Mutating a minibinder against a GAF domain-containing protein

The target is a GAF domain-containing protein, or possibly one domain of it: MSKPPVPENEEARLSVLKDYNILDTPPEEAFDIIARLASYICGTPIGLVTLIDRHRQWFKSRVGLDFPETPRDLAFCAYTILQPSLLVIPDTKEDERFMEHPLVANDPKIRFYAGAPLITGEGYPLGTLCVIDSIPRDLHSDQKSALLSLAYLAMIHLDNRRRLAFTTSQAAS

The starting minibinder is: SAEAMVRLKDRLIEHVRGQPHLQAGFRQTRDLLRLAIRNGLDTDRLEDAAANIIRGVFPGHPEIMAALEAYERARQ

Predicted complex (target, then binder):
């Protein structure tokens, strides 16, 4: 299995991600609702809000998984952040990037993935909103549009968190 | 608009009232939209996102599609 490519602007992307102060923070209602709605709308057992750090994929919200992160080399979302559009893999066994992937061969035995990148106003992808299943699927256009719209709302909440944290920091200094 | 959003919410409440299998999707949509409205800066894009999410939550429900169309007309 080869490693996912790294974006051309990776050092700038990581600097922007750090400025959001989102990694290793406690669960927050807005992101938890977004993950649950993505799972509900797409009919999948797994729904995730993910952030792609230098060496790991960290889950801000997770439905249907009980671990908080994976190595970046195992992240399907590391491919999603390379594009501005939705990444849909209807069947991982028919995708050369993933057919021999450890998470396809072993638990959770991923067969379906769809991911929407979380892109800042300046164009930096921070992570994804994604849905995952152990059976092949395809998505209806309304499901795709809903997933993209939920990813947009996730970015609104990320931006607002950063704005409020800046305001609080300014008042404290 | 706030008035149009209230009318849409009321229509959704009435439609899901007798359908317990739709209640969880409705409640989570309501809660997310309430949080987003408090924090959102771009009203038109937020309302487009709301309509798309509602379409995803309630597939194949003509009364809801009609309520969404009325909502989209009213916010013009």
């Amino acid at each position: 299995m080869s490693k996912p490519p790294v974006p051309e602007n990776e050092e700038a992307r990581l600097s922007v991600l750090k400025d959001y102060n989102i990694l290793d923070t406690p669960p927050e209602e807005a992101f938890d609702i977004i993950a649950r709605l993505a799972s509900y709308i797409c009919g999948t057992p797994i729904g995730l809000v993910t952030l792609i750090d230098r060496h790991r994929q960290w889950f801000k919200s997770r439905v249907g998984l009980d671990f908080p992160e994976t190595p970046r080399d195992l992240a399907f979302c590391a491919y999603t952040i390379l594009q501005p559009s939705l990444l849909v893999i209807p069947d991982t066994k028919e995708d050369e990037r993933f057919m021999e992937h450890p998470l396809v061969a072993n638990d959770p035995k991923i067969r379906f993935y769809a991911g929407a990148p979380l892109i800042t106003g300046e164009g930096y992808p921070l992570g994804t909103l994604c849905v995952i299943d152990s059976i092949p699927r395809d998505l209806h256009s309304d499901q795709k549009s809903a997933l993209l719209s939920l990813a947009y709302l996730a970015m609104i909440h990320l931006d607002n968190r950063r704005r409020l944290a800046f305001t609080t920091s300014q008042a404290a200094s | 608009s706030a008035e149009a959003m209230v009318r849409l919410k009321d229509r959704l409440i009435e439609h899901v009232r007798g359908q317990p299998h739709l209640q969880a999707g409705f409640r989570q949509t309501r809660d997310l939209l309430r949080l987003a409205i408090r924090n959102g800066l771009d009203t038109d894009r937020l309302e487009d996102a709301a309509a798309n999410i509602i379409r995803g939550v309630f597939p194949g429900h003509p009364e809801i599609m009609a309520a969404l169309e009325a909502y989209e007309r009213a916010r013009q």

All structures and binding outcomes here are computed predictions, not laboratory measurements.

Problem: The starting design is the first template, against which variants are compared. Its Ala49, in helix 3, rests against target Ser149 and Tyr152. What does the mutation Ala49 to Leu do?

Solution: It is expected to hurt, so Ala49 stays. Leucine keeps both contacts and reaches target Leu153, but binder Ile53 loses touch with target Ser149. The larger side chain may crowd its neighbour.

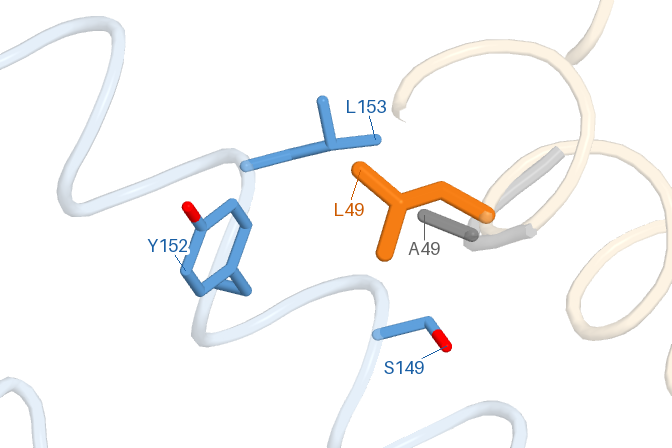
Ala49 to Leu beside target Ser149, Tyr152 and Leu153, with the old side chain gray, the new one orange and target residues blue. In every panel, a dashed line is a polar contact in that particular model; the text goes by what most predictions agree on, which may be fewer bonds.

Problem: Binder Leu32, in helix 2, lies against a hydrophobic patch of target Ile33, Ile34, Leu37 and Leu153. How does Leu32 to Met fare?

Solution: Little change is expected, and the template keeps leucine. Methionine holds all these contacts except Ile34, so one flexible nonpolar side chain seems able to stand in for another.

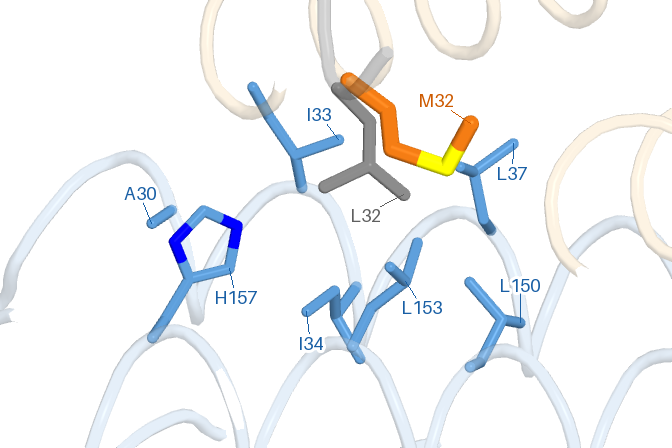
Leu32 to Met among target residues including Ile33, Ile34, Leu37 and Leu153.

Problem: In helix 3, binder Arg55 leans on target Asp142. What follows from Arg55 to His?

Solution: The mutation is expected to hurt and is dropped. Histidine touches Asp142 and forms a hydrogen bond with it, but binder Asn39 loses its hydrogen bond to target Asn160. Being mostly neutral, histidine may suit an acidic neighbour less well than arginine does.

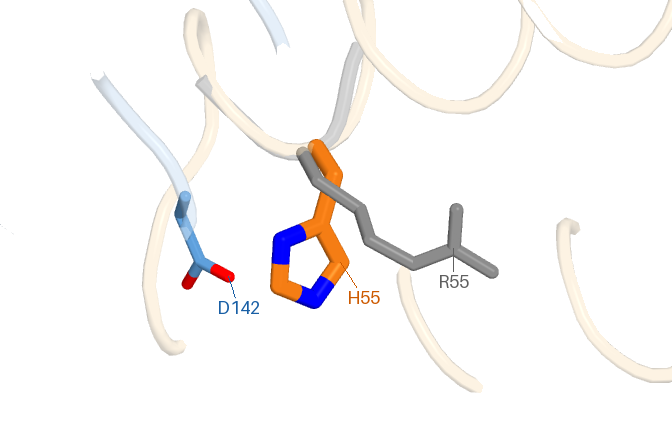
Arg55 to His beside target Asp142.

Problem: Binder Arg45, also in helix 3, lies against target Tyr152. What happens with Arg45 to Ile?

Solution: This is expected to hurt badly, and Arg45 stays. The variant cannot be placed reliably on the target, so there are no contacts to explain the loss.

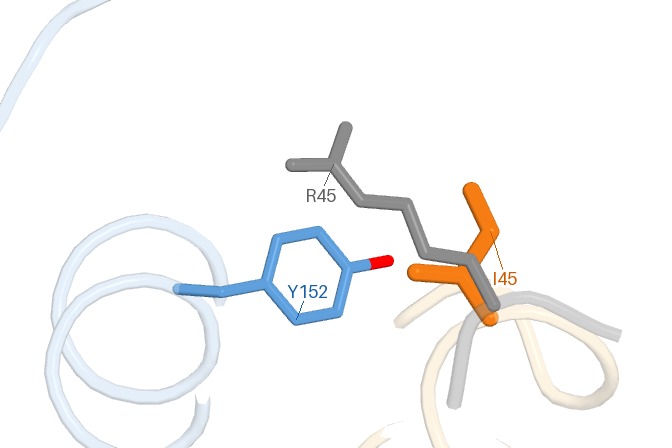
Arg45 to Ile, laid onto the template's pose, with target Tyr152.

Problem: Binder Asn52, in helix 3, touches target Ser145 and makes a hydrogen bond to target Ser149. What is the effect of Asn52 to Arg?

Solution: Arginine is expected to hurt greatly and is discarded. It only grazes target Ser145, Ala146 and Ser149, without the hydrogen bond. Binder Gln28 and Leu32 also lose their packing against target Arg36 and Ile33, respectively. Arginine is probably too long for this close approach between helices.

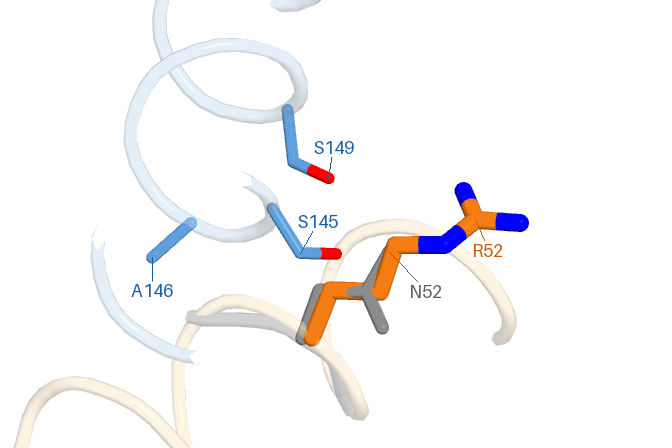
Asn52 to Arg with target Ser145, Ala146 and Ser149.

Problem: In helix 2, binder Asn39 touches target Asn160 and shares a hydrogen bond with it. How does Asn39 to Asp compare?

Solution: It is expected to make little difference, so Asn39 remains. Aspartate bonds to target His157 instead, apparently an even trade of polar partners.

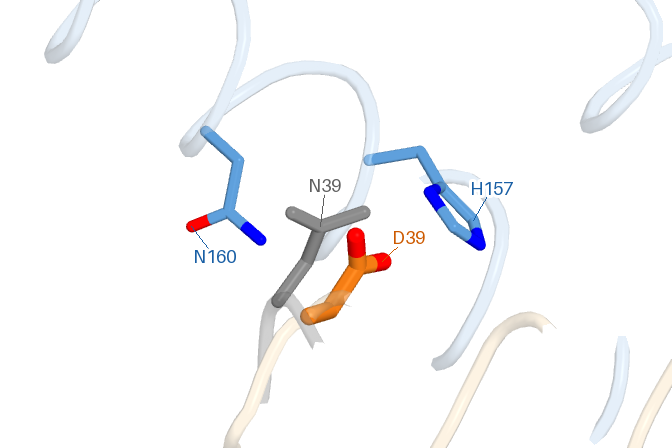
Asn39 to Asp with target His157 and Asn160.

Problem: Binder Arg34, in helix 2, has no consistent contact with the target. What does Arg34 to Lys do?

Solution: The expected effect is neutral, and the template is unchanged. Lysine likewise has no regular partner on the target, and it preserves the positive charge, which probably makes the swap easy to tolerate.

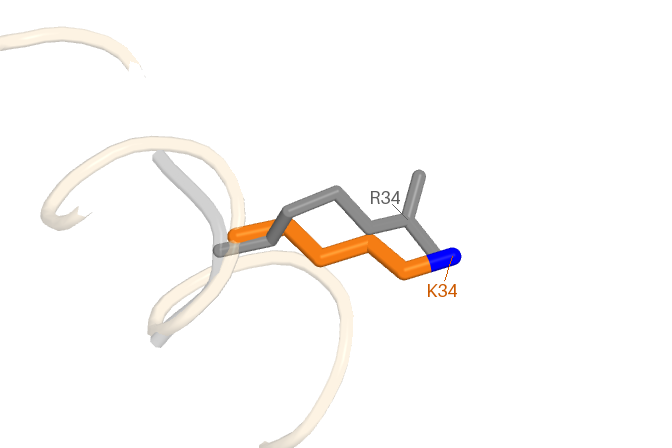
Arg34 to Lys, with no target residue near enough to draw.

Problem: Binder Arg45 still rests on target Tyr152. What about Arg45 to Leu?

Solution: Leucine is expected to hurt severely and is not kept. Again no dependable bound arrangement emerges. Losses with both leucine and isoleucine suggest that a nonpolar side chain cannot replace arginine's reach or charge.

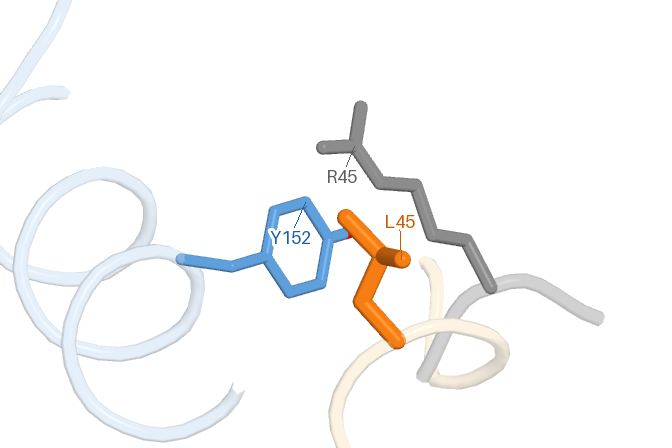
Arg45 to Leu, laid onto the template's pose, with target Tyr152.

Problem: Binder Gly40 sits in a loop and makes no lasting target contact. What comes of Gly40 to Trp?

Solution: It is expected to hurt a great deal, so glycine stays. The variant's position on the target is uncertain. Glycine allows backbone angles that other residues resist, so the loop may need that freedom or may lack room for a large ring.

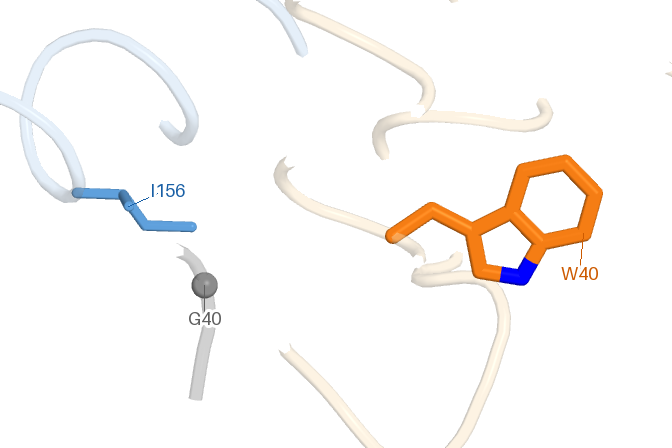
Gly40 to Trp, laid onto the template's pose, with target Ile156.

Problem: Binder Thr29, in helix 2, just brushes target Leu37. How does Thr29 to Leu fare?

Solution: This mutation is expected to help, and the variant becomes the template. Leu29 settles against target Leu153 and the binder shifts. Binder Leu22 now meets target Tyr40, and binder Ala24 meets target Ile33. Binder Gln28 leaves target Arg36 and Leu37 and forms a hydrogen bond to the backbone of target Ala30. Leucine plausibly suits this hydrophobic surface better than polar threonine, though the gain may also come from the new seating.

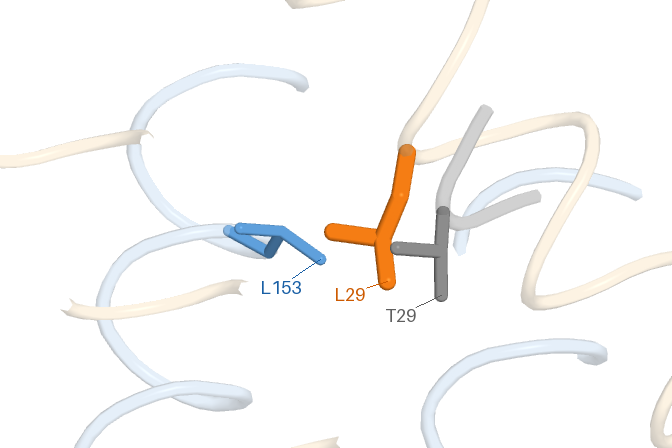
Thr29 to Leu with target Leu153, the old binder laid onto the new pose.

Problem: In this template, binder Ala24 in helix 2 touches target Ile33. What happens with Ala24 to Lys?

Solution: Lysine is expected to hurt, so Ala24 remains. The new side chain finds no stable partner, and the binder moves. Binder Gln28 gains contact with target Leu37, and binder Leu32 with target Ile34 and Leu37. However, binder Leu22 leaves target Tyr40, and Gln28 loses its hydrogen bonds to target Ala30 and His157. A long, charged residue probably fits poorly where a methyl group met a nonpolar surface.

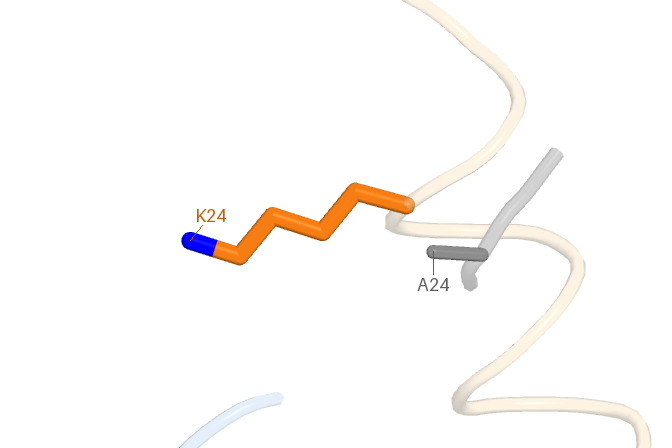
Ala24 to Lys, the old binder laid onto the new pose, with no target residue near enough to draw.

Problem: Binder Arg55 now only skims target Asp142. What does Arg55 to Ile do?

Solution: It is expected to hurt and is set aside. Isoleucine sits against Asp142, but the binder shifts. Its Gln28 returns to target Arg36 and Leu37, losing the bond to target Ala30, while its Leu22 and Ala24 part from target Tyr40 and Ile33. As with histidine, losing the positive charge may matter more than touching Asp142.

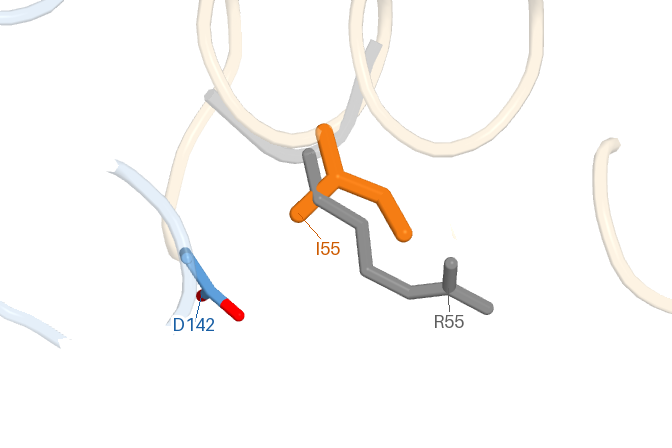
Arg55 to Ile beside target Asp142.

Problem: Binder His21, in helix 2, lies against target Arg36. What follows from His21 to Asp?

Solution: Aspartate is expected to help, and it joins Leu29 in the template. It keeps the contact and adds a salt bridge with Arg36. This pairing of opposite charges is the likely source of the gain.

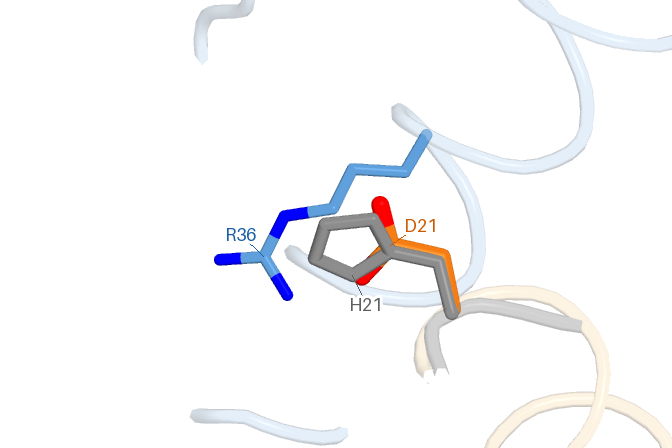
His21 to Asp beside target Arg36.

Problem: Binder Lys9, in helix 1, has no regular contact with the target. What is the effect of Lys9 to Phe?

Solution: The mutation is expected to help and is carried forward. Phenylalanine has no regular target contact either, so the interface does not explain the gain. An effect on the binder's own fold is one possibility.

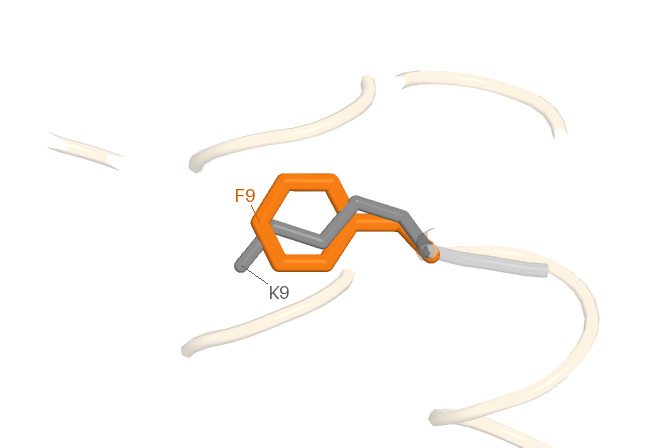
Lys9 to Phe, with no target residue near enough to draw.

Problem: Binder Leu22, in helix 2, rests on target Tyr40. How does Leu22 to Ile compare?

Solution: It is expected neither to help nor to hurt appreciably, and Leu22 stays. Isoleucine also meets Tyr40, while target Leu153 exchanges binder Ile53 for binder Leu32 as a partner. Either isomer seems to serve against the aromatic ring.

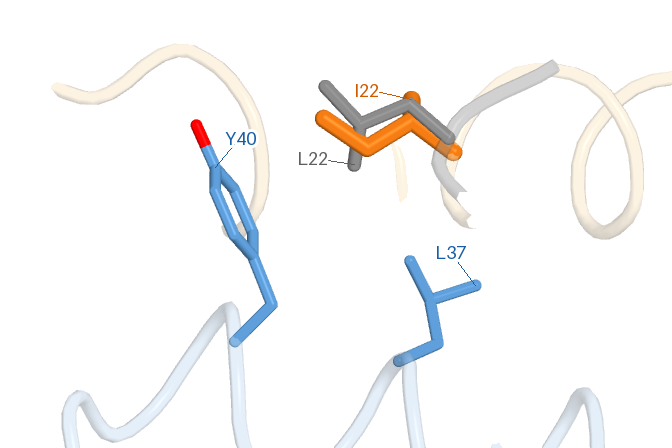
Leu22 to Ile with target Leu37 and Tyr40.

Problem: Binder Arg45 continues to lie against target Tyr152. What comes of Arg45 to Tyr?

Solution: Tyrosine is expected to hurt badly, so the template keeps arginine. The new ring still touches Tyr152, so that contact alone cannot account for arginine's value. Together with the isoleucine and leucine variants, this points to its charge or its long, flexible shape.

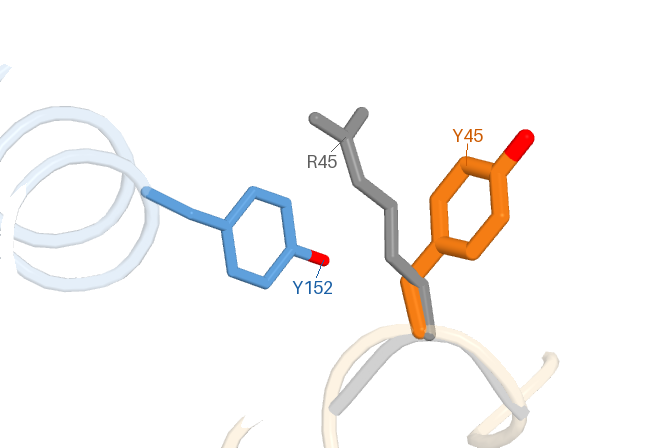
Arg45 to Tyr beside target Tyr152.

Problem: Binder Ile53, in helix 3, sits against target Ser149, Leu150 and Leu153. What happens with Ile53 to Arg?

Solution: This is expected to hurt severely, and Ile53 stays. The binder adopts a different pose, in which arginine merely brushes target Asp66. The original hydrophobic site probably cannot accommodate a buried charge.

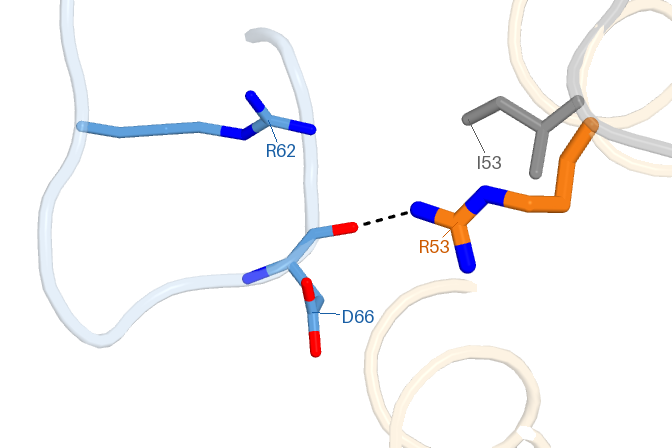
Ile53 to Arg with target Arg62 and Asp66, the old binder laid onto the new pose.

The best design combines Thr29 to Leu, His21 to Asp and Lys9 to Phe. It is predicted to be far better than the start, and its interface is modelled with confidence.

Its sequence is: SAEAMVRLFDRLIEHVRGQPDLQAGFRQLRDLLRLAIRNGLDTDRLEDAAANIIRGVFPGHPEIMAALEAYERARQ

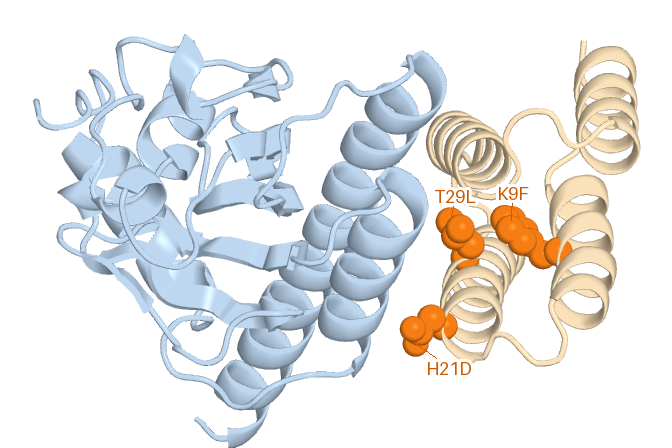
The final complex, with the target pale blue, the binder pale orange and side chains that differ from the start as orange spheres.

Against this target, the predictions favor nonpolar side chains along binder helices 2 and 3. Binder Leu29 and Ile53 share target Leu153, binder Leu32 meets target Ile156 and His157, and binder Leu22 and Val57 cover target Tyr40 and Ile41, respectively. Similar nonpolar residues appear tolerated at binder position 22 and, in the starting pose, at 32. Small alanines are preferred to the larger residues tried at 24 and 49.

Around this core, the predictions favor matched polar partners: binder Asp21 with target Arg36, binder Asn52 with target Ser149, and binder Gln28 with target His157 and the Ala30 backbone. They also favor binder Arg45, Arg55, Gly40 and Phe9, for reasons the contacts leave open. They argue against long, charged side chains at binder positions 24, 52 and 53, a bulky ring in the loop at 40, and uncharged replacements for Arg45 or Arg55.